# Antibody side chains at the surface of a Rieske domain

The target was a bacterial Rieske domain-containing protein: MSDVERKIKKIKVAHVEDVQENQAIGIEVEGISFLIVKKDGKIYVFEDRCSHQEMPISENYDLEGGKLICMWHGAEFELETGKNLSMPAPAPIKKFETEINNGEIFVIIE

The starting antibody Fv had these heavy (HC) and light (LC) chains, each numbered sequentially: VH: EVQLVESGGGLVQPGGSLRLSCAASGFTSSIPFMSWVRQAPGKGLEWVATILLSSGRTYYLDSVKGRFTISRDSSKNTLYLQMNSLRAEDTAVYYCAPADLGAFDYWGQGTLVTVSS VL: DIQMTQSPSSLSASVGDRVTITCKASQNIYKVLAWYQQKPGKAPKTLIYLASTLQTGVPSRFSGSGSGTDFTLTISSLQPEDFATYFCLQAHRRTYTFGQGTKVEIK

Predicted starting complex, target first:
């Protein structure tokens, strides 16, 4: 890889089989807490930190329609983007771009 | 100061209906969840229903789905439980309990529902 | 469905005794567990939330520990006002499940 390409870091966070359909899991890799969601066969990866009071979403959540719901205080986020949809969430949750290679989930860090 | 006052309990025949109310006051910040929890005489605690106050999402104990409806009137700061098709096993004291951080922090004194012929 | 198995169902103890009560979850609930005290004819009172955080106004003789599936409530020195029934509650995700309760009686 060239030096320019090495500014883009990929981190393996899980295998697709580690996450069941309609499930989210939390995993810490290289000091970053990741939330991995499988819904309708798609994988989404966010920072595992609700934008309201920073509680770990993986520990208390619901998935409904196209929404991720932090069940600590009921903050709702759009699953496709991490955009906050309602109070009390003051901001989006950070979404990571992902790449799946041979069943392994990688997140792209810039 | 937080106050929760349940009302609307009473004696009803099987198949009947009741609507419980919970008047809530004294909260200085928004409460994320309001719940109903019941306790049959001499028995343990059983969660019945929860409403997420920001969106109106509802969650129910399986045995009451389709029979009970939790709702709220935000203009009156009042929580309701509409109970239809009541059965003898629904006999209990019903508590209104807000939830935060995975716990019911405040409890009312409860209202008794008795379902018998 | 998350089941909560609470042990023992009852116990007898004397004032000053150390009392422990356990709850076991059928699956990982992280630390999303609360403990309640209830006296006859009264509403429950919150003792502990998030497994180990003491509720405001609750005496320090009460403590909670555990995570995952195994949780413990401890009363370090039982007082006369502590004779009551105790319940655990799991609140992981969108459902809530109480343990069946532990009655603590004077002996």
């Amino acid at each position: 890889m060239s030096d320019v390409e090495r500014k883009i870091k990929k981190i393996k966070v899980a295998h697709v089989e580690d996450v069941q359909e309609n499930q989210a899991i939390g995993i810490e890799v290289e000091g970053i807490s990741f939330l991995i969601v499988k819904k309708d066969g798609k994988i989404y990866v966010f920072e595992d930190r609700c934008s309201h009071q920073e509680m770990p979403i993986s520990e208390n959540y619901d998935l409904e329609g196209g929404k991720l719901i932090c069940m600590w205080h009921g903050a709702e986020f759009e699953l496709e983007t991490g955009k906050n949809l309602s109070m009390p969430a003051p901001a989006p949750i950070k979404k990571f771009e992902t790449e799946i290679n041979n069943g392994e989930i990688f997140v792209i860090i810039e | 100061e937080v106050q929760l006052v349940e009302s609307g309990g009473g004696l009803v025949q099987p198949g009947g209906s009741l609507r419980l109310s919970c008047a809530a006051s004294g909260f200085t910040s928004s409460i994320p969840f309001m719940s109903w929890v019941r306790q049959a005489p001499g028995k343990g605690l059983e969660w019945v229903a929860t409403i997420l106050l920001s969106s109106g999402r509802t969650y129910y104990l399986d045995s009451v789905k389709g029979r009970f409806t939790i709702s709220r009137d935000s203009s009156k700061n009042t929580l309701y439980l509409q109970m239809n098709s009541l059965r003898a096993e629904d006999t209990a004291v019903y508590y209104c309990a807000p939830a935060d951080l995975g716990a019911f922090d405040y409890w009312g004194q409860g209202t008794l529902v008795t379902v018998s012929s | 469905d998350i089941q909560m198995t609470q042990s023992p169902s009852s116990l007898s103890a004397s004032v000053g005794d150390r009392v422990t009560i356990t709850c076991k979850a059928s699956q990982n609930i992280y630390k999303v567990l609360a403990w309640y005290q209830q006296k006859p004819g009264k509403a429950p009172k919150t003792l502990i939330y998030l497994a180990s955080t003491l509720q405001t106004g609750v005496p320090s003789r009460f403590s909670g520990s555990g995570s995952g599936t195994d949780f413990t409530l401890t009363i370090s020195s039982l007082q006369p006002e502590d004779f009551a029934t105790y319940f655990c509650l799991q609140a992981h995700r969108r459902t809530y499940t109480f343990g069946q309760g532990t009655k603590v009686e004077i002996k």

All structures here were computed, and every verdict on binding came from assessing those predicted interfaces rather than from measurement.

## CDR-H3 and the target's Trp72–His73 loop

The first mutant carried HC L101N, in CDR-H3, where the leucine had rested against target Trp72. In a word, the predicted effect was neutral. Asn101 gave up that contact and formed a hydrogen bond to target His73. The polar contact may have compensated for the lost hydrophobic one, and the starting design remained the template, the best design so far and the basis of each new mutant.

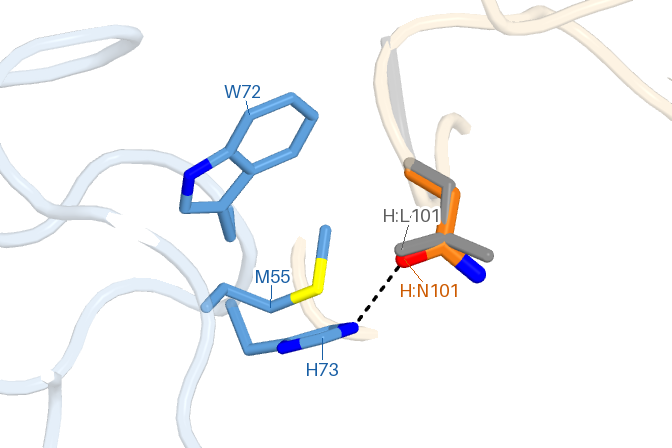
HC L101N is shown near target Met55, Trp72 and His73, with the old side chain in gray, the new one in orange and target residues in blue. In every panel, a dashed line is a polar contact in that particular model; the text follows the consensus of the predictions, so the two can differ.

HC L101K replaced the same leucine beside target Trp72 with a long, positively charged side chain. Taken on its own, the swap appeared binding-neutral in the model. Lys101 only grazed Trp72, while HC Phe33 came into contact with that ring. Since both an amide and an amine were tolerated, the leucine probably contributed little, and the template stayed as it was.

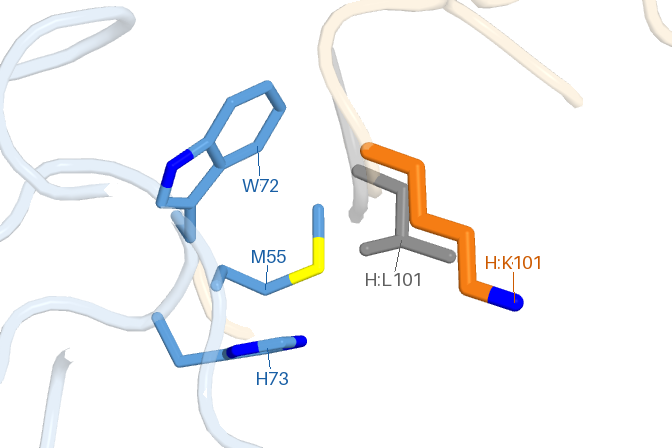
HC L101K is shown with target Met55, Trp72 and His73.

## The rim at target Glu59 and Met87

LC Y30F removed the hydroxyl from a CDR-L1 tyrosine that lay against Glu59, in a helical stretch of the target. In silico, the swap was expected to raise affinity by a large margin, and this mutant became the template.

Phe30 still lay against Glu59, so the contact changes were in neighboring CDR-L3. LC Arg93 and Arg94 gained hydrogen bonds to the backbone of target Tyr61 and Leu63, respectively, while LC His92 stopped packing against Glu59. The light chain may have settled differently along the target strand, but the contact at position 30 did not itself explain so large a gain.

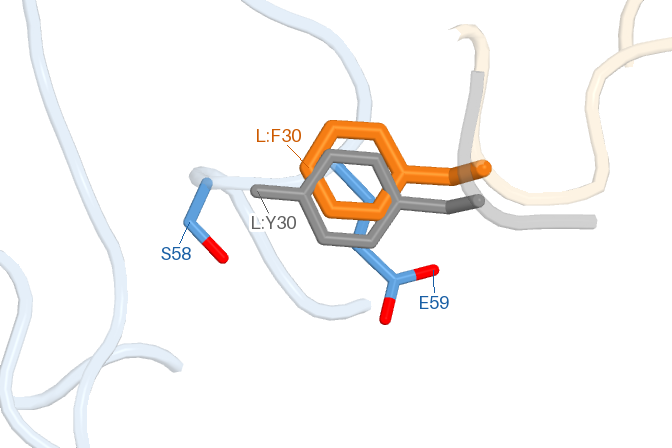
LC Y30F is shown with target Ser58 and Glu59.

HC S54Y enlarged a CDR-H2 serine that had only brushed target Gly74 and Met87. The model indicated improved binding, and the swap was carried forward. Tyr54 reached the target loop containing Met87 and Pro88 and packed against both. HC Phe33 also gained contact with target Gly74, and HC Leu52 with target Met71. Methionine and proline offer nonpolar surfaces that suit an aromatic face, so the ring probably covered a patch that serine was too short to use.

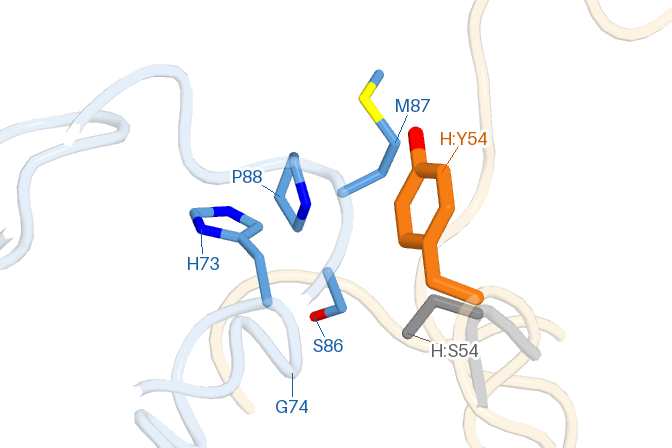
HC S54Y is shown with target His73, Gly74, Ser86, Met87 and Pro88.

The next mutant combined HC Y54S and A99V with LC F30Y and Y96F. In the template, HC Tyr54 covered target Met87 and Pro88, and LC Phe30 met target Glu59. Neither HC Ala99 nor LC Tyr96 touched the target consistently. Predicted binding was far worse than that of the template, which was retained.

Ser54 lost hold of the target, Tyr30 stayed on Glu59, and Val99 and Phe96 made no lasting contact. LC Val32 and His92 gained some packing, but the bond from LC Arg93 to the target Tyr61 backbone disappeared, as did the contacts HC Phe33 and Leu52 had just acquired. Reversing both earlier gains was a plausible cause, although the four swaps could not be judged separately.

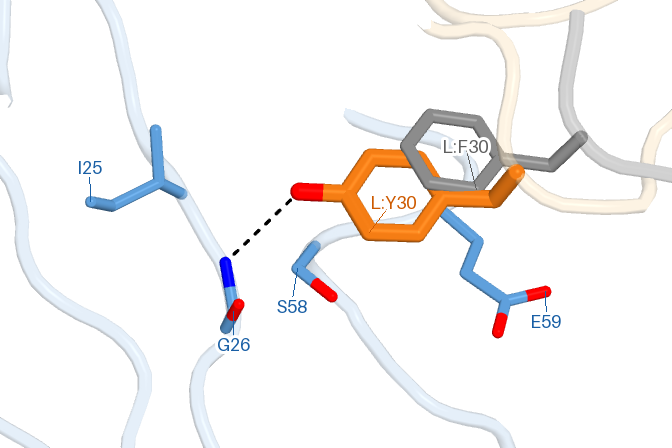
LC F30Y is shown with target Ile25, Gly26, Ser58 and Glu59.

## CDR-H1, CDR-H2 and the target's loops and strands

HC F33L shrank a CDR-H1 side chain that spanned target Met71, Trp72, His73 and Gly74. Summed up in a word, the prediction was neutral. Leu33 touched only His73, and HC Ser55 picked up packing against target Glu76. The contacts did not readily explain why so much could be given up, but the aromatic ring seemed dispensable. The template kept Phe33.

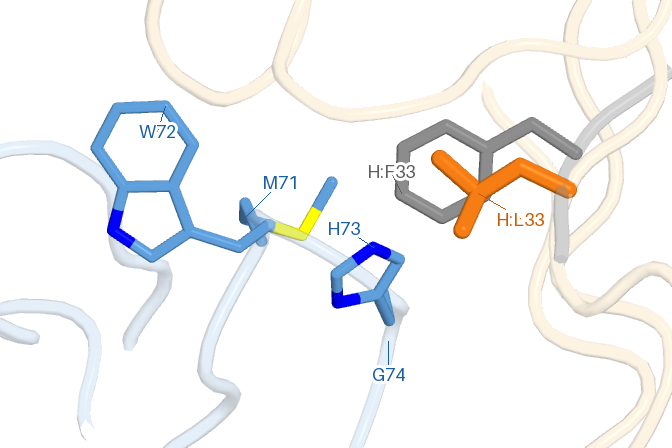
HC F33L is shown with target Met71, Trp72, His73 and Gly74.

Another mutant brought together HC Y54R and R57N with LC L50M and H92R. HC Tyr54 had covered target Met87 and Pro88. HC Arg57 had formed salt bridges with target Glu64 and Glu76 and leaned on Ile69, close to the like charge of Lys67. LC Leu50 had touched target Trp72, and LC His92 had hydrogen-bonded to the target backbone at Glu59. Taken together, the swaps appeared to disfavor binding strongly in the model, and none was kept.

Met50 and Arg92 preserved the light-chain contacts. On the heavy chain, Arg54 touched Met87 alone, Asn57 scarcely reached Glu64 and Ile69, and Leu52 left target Gly74. The missing salt bridges and reduced packing pointed toward CDR-H2, without establishing which swap mattered most.

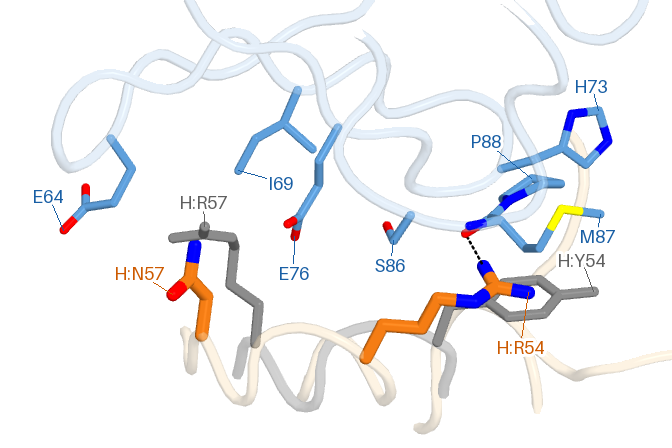
HC R57N and Y54R are shown with target Glu64, Ile69, His73, Glu76, Ser86, Met87 and Pro88.

HC Y54K changed only the tyrosine over target Met87 and Pro88. In silico, it was expected to lower affinity, so Tyr54 stayed. Like arginine, lysine reached Met87 but missed Pro88. A flexible chain with a charged tip was probably a poorer cover for this nonpolar patch than a flat ring, which agreed with the results for serine as well.

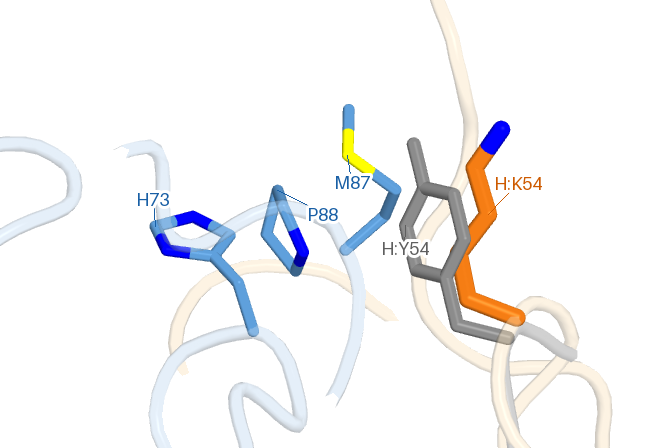
HC Y54K is shown with target His73, Met87 and Pro88.

HC Y59F removed a CDR-H2 hydroxyl from a tyrosine that hydrogen-bonded to target Asp62 and packed against both Asp62 and Met71. The modelled result was essentially unaltered binding, and the template did not change. Phe59 retained only Met71. Elsewhere, LC His92 gained contact with target Asn60 and HC Leu52 lost target Gly74. The hydrogen bond apparently added little, perhaps because water can satisfy a hydroxyl and a carboxylate about as well as they satisfy each other.

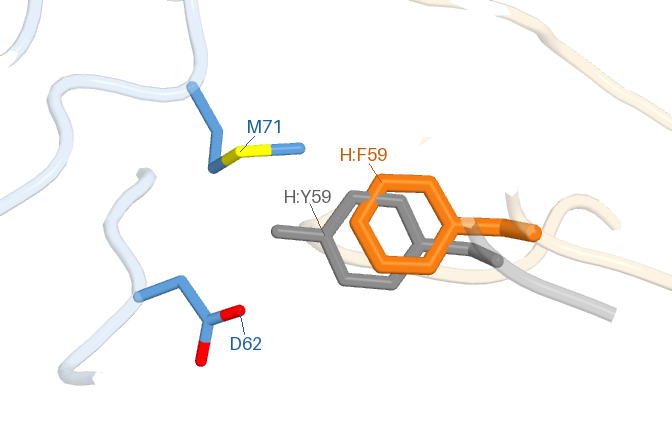
HC Y59F is shown with target Asp62 and Met71.

## The target's acidic side chains

LC F30K put a positive charge in place of the ring resting on target Glu59. Predicted binding was worse than that of the template, and Phe30 was retained. Lys30 packed against Glu59 but formed no salt bridge with it. The salt bridge to target Glu64 also passed from HC Arg57 to LC Arg94. Position 30 seemed to benefit more from a broad packing surface than from a charge complementary to the nearby glutamate.

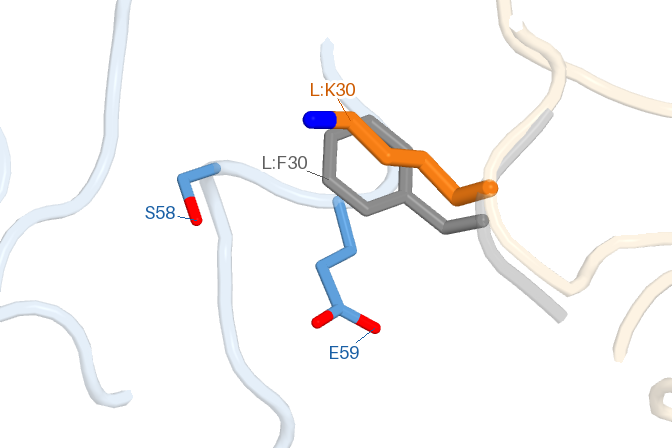
LC F30K is shown with target Ser58 and Glu59.

HC R57Y replaced the arginine that paired with target Glu64 and Glu76 and lay on Ile69 near Lys67. The one-word prediction was worse, so the swap was dropped. Tyr57 packed against Glu64 and Ile69 and hydrogen-bonded to Glu76, while HC Leu52 lost target Gly74. Although the unfavorable proximity to Lys67 was gone, so were the salt bridges. Charge pairing on these target strands was probably worth more than a neutral substitute could supply, consistent with the mutant containing Asn57.

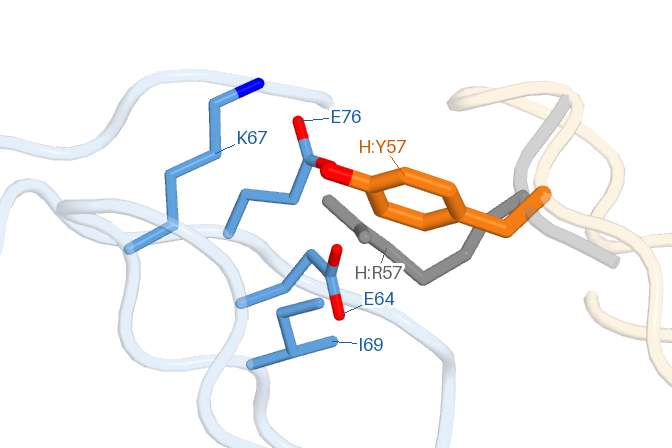
HC R57Y is shown with target Glu64, Lys67, Ile69 and Glu76.

## Around target Asn60, Trp72 and His73

HC P32Y and D100N were next combined with LC F30W and V32L. HC Pro32 had packed against target His73, to which HC Asp100 made a hydrogen bond. LC Phe30 had rested on target Glu59, and LC Val32 on target Asn60 and Trp72. Taken as a set, the swaps appeared to favor binding in the model, and all four entered the template.

HC Tyr32 extended across target His52, His73 and Pro88, whereas HC Asn100 made only glancing contact with His73. LC Trp30 and Leu32 kept their predecessors' partners with larger side chains. The Glu64 salt bridge again moved from HC Arg57 to LC Arg94, a shift that had also accompanied a predicted loss. Fuller packing was a reasonable explanation for the gain, but no single swap could be credited.

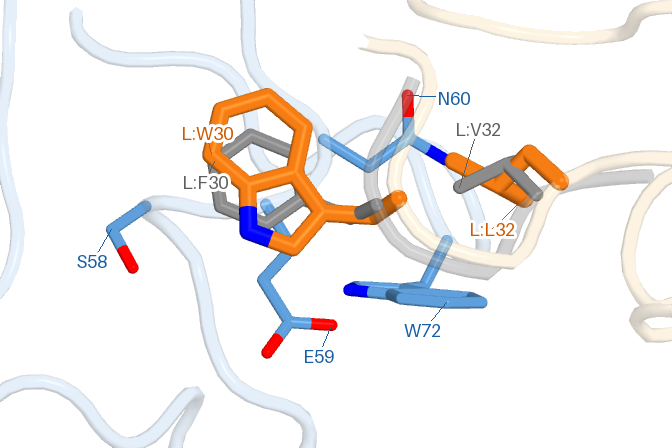
LC V32L and F30W are shown with target Ser58, Glu59, Asn60 and Trp72.

LC L32E introduced an acid where the CDR-L1 leucine touched target Asn60 and Trp72. In silico, it was expected to reduce affinity, and the leucine stayed. Glu32 kept both partners but brought its negative charge close to target Glu59, and LC Arg94 lost its salt bridge to target Glu64. Repulsion, along with the cost of placing a carboxylate in a packed site, probably accounted for the decline.

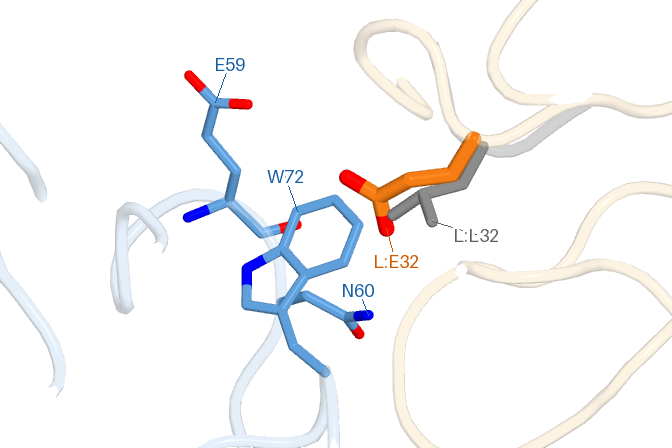
LC L32E is shown with target Glu59, Asn60 and Trp72.

LC W30Y exchanged the tryptophan on target Glu59 for the tyrosine of the starting design. The model gave about the same binding, and the template kept Trp30. Tyr30 still packed against Glu59, and the Arg94–Glu64 salt bridge between LC and target was lost with little apparent cost. Tryptophan was therefore unlikely to be essential. The large early advantage of phenylalanine over tyrosine may also have depended on the surrounding residues, rather than reflecting a general penalty for the hydroxyl.

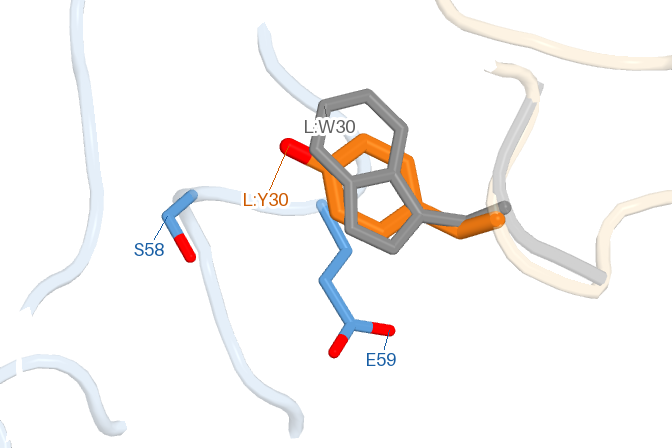
LC W30Y is shown with target Ser58 and Glu59.

LC L32A cut the leucine against target Asn60 and Trp72 back to a methyl group. Predicted binding fell far below that of the template, and the swap was not adopted. Ala32 still touched Trp72 but no longer reached Asn60. HC Asn100 gained a hydrogen bond to target His73, and HC Leu101 gained packing on Trp72 and His73, yet these did not make up the difference. Alanine probably left a gap, suggesting that the site needed bulk as well as suitable charge.

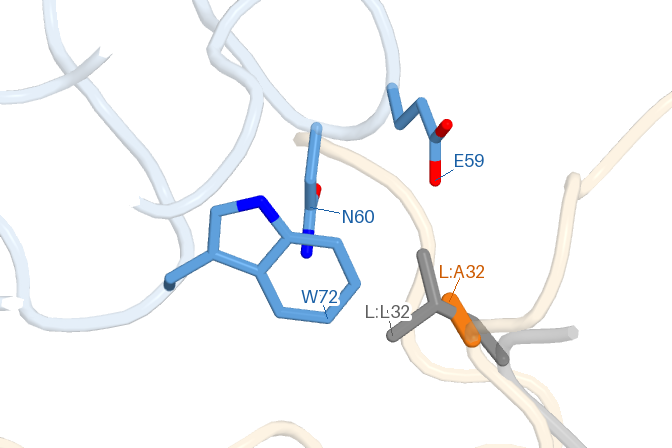
LC L32A is shown with target Glu59, Asn60 and Trp72.

## What the target asked of a binder

The best design overall carried HC P32Y, S54Y and D100N with LC Y30W and V32L. It was predicted to bind far better than the starting design, and its interface was modelled with confidence.

Its sequence was: VH: EVQLVESGGGLVQPGGSLRLSCAASGFTSSIYFMSWVRQAPGKGLEWVATILLYSGRTYYLDSVKGRFTISRDSSKNTLYLQMNSLRAEDTAVYYCAPANLGAFDYWGQGTLVTVSS VL: DIQMTQSPSSLSASVGDRVTITCKASQNIWKLLAWYQQKPGKAPKTLIYLASTLQTGVPSRFSGSGSGTDFTLTISSLQPEDFATYFCLQAHRRTYTFGQGTKVEIK

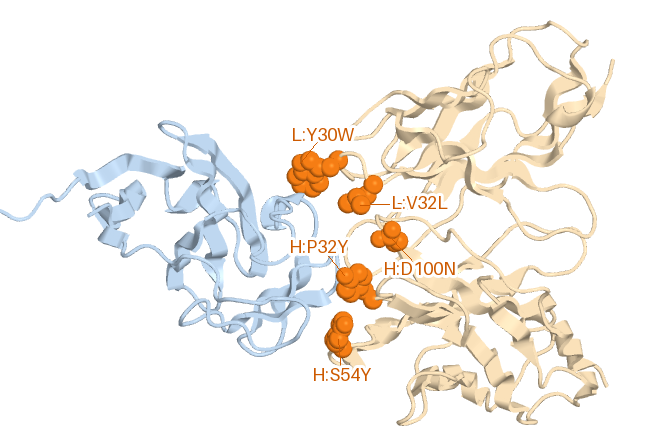
The whole final complex is shown with the target in pale blue, the binder in pale orange and the side chains that differ from the start as orange spheres.

The predictions favored an aromatic ring at HC 54 over target Met87 and Pro88, and arginine at HC 57 beside target Glu64 and Glu76. On the light chain, they favored a nonpolar residue of leucine's size at position 32, against target Asn60 and Trp72, and an aromatic at position 30 on target Glu59, with the preferred ring depending on context.

HC Tyr32 covered target His52, His73 and Pro88, but its benefit was never isolated. LC Arg93 and Arg94 paired with the target's acidic Asp62–Glu64 strand and were never swapped. HC 33, 59 and 101 tolerated the alternatives tried, so a visible contact was not always an important one.

The choices the predictions disfavored were serine or a positive charge at HC 54, loss of the charge at HC 57, lysine at LC 30, and an acidic or very small side chain at LC 32.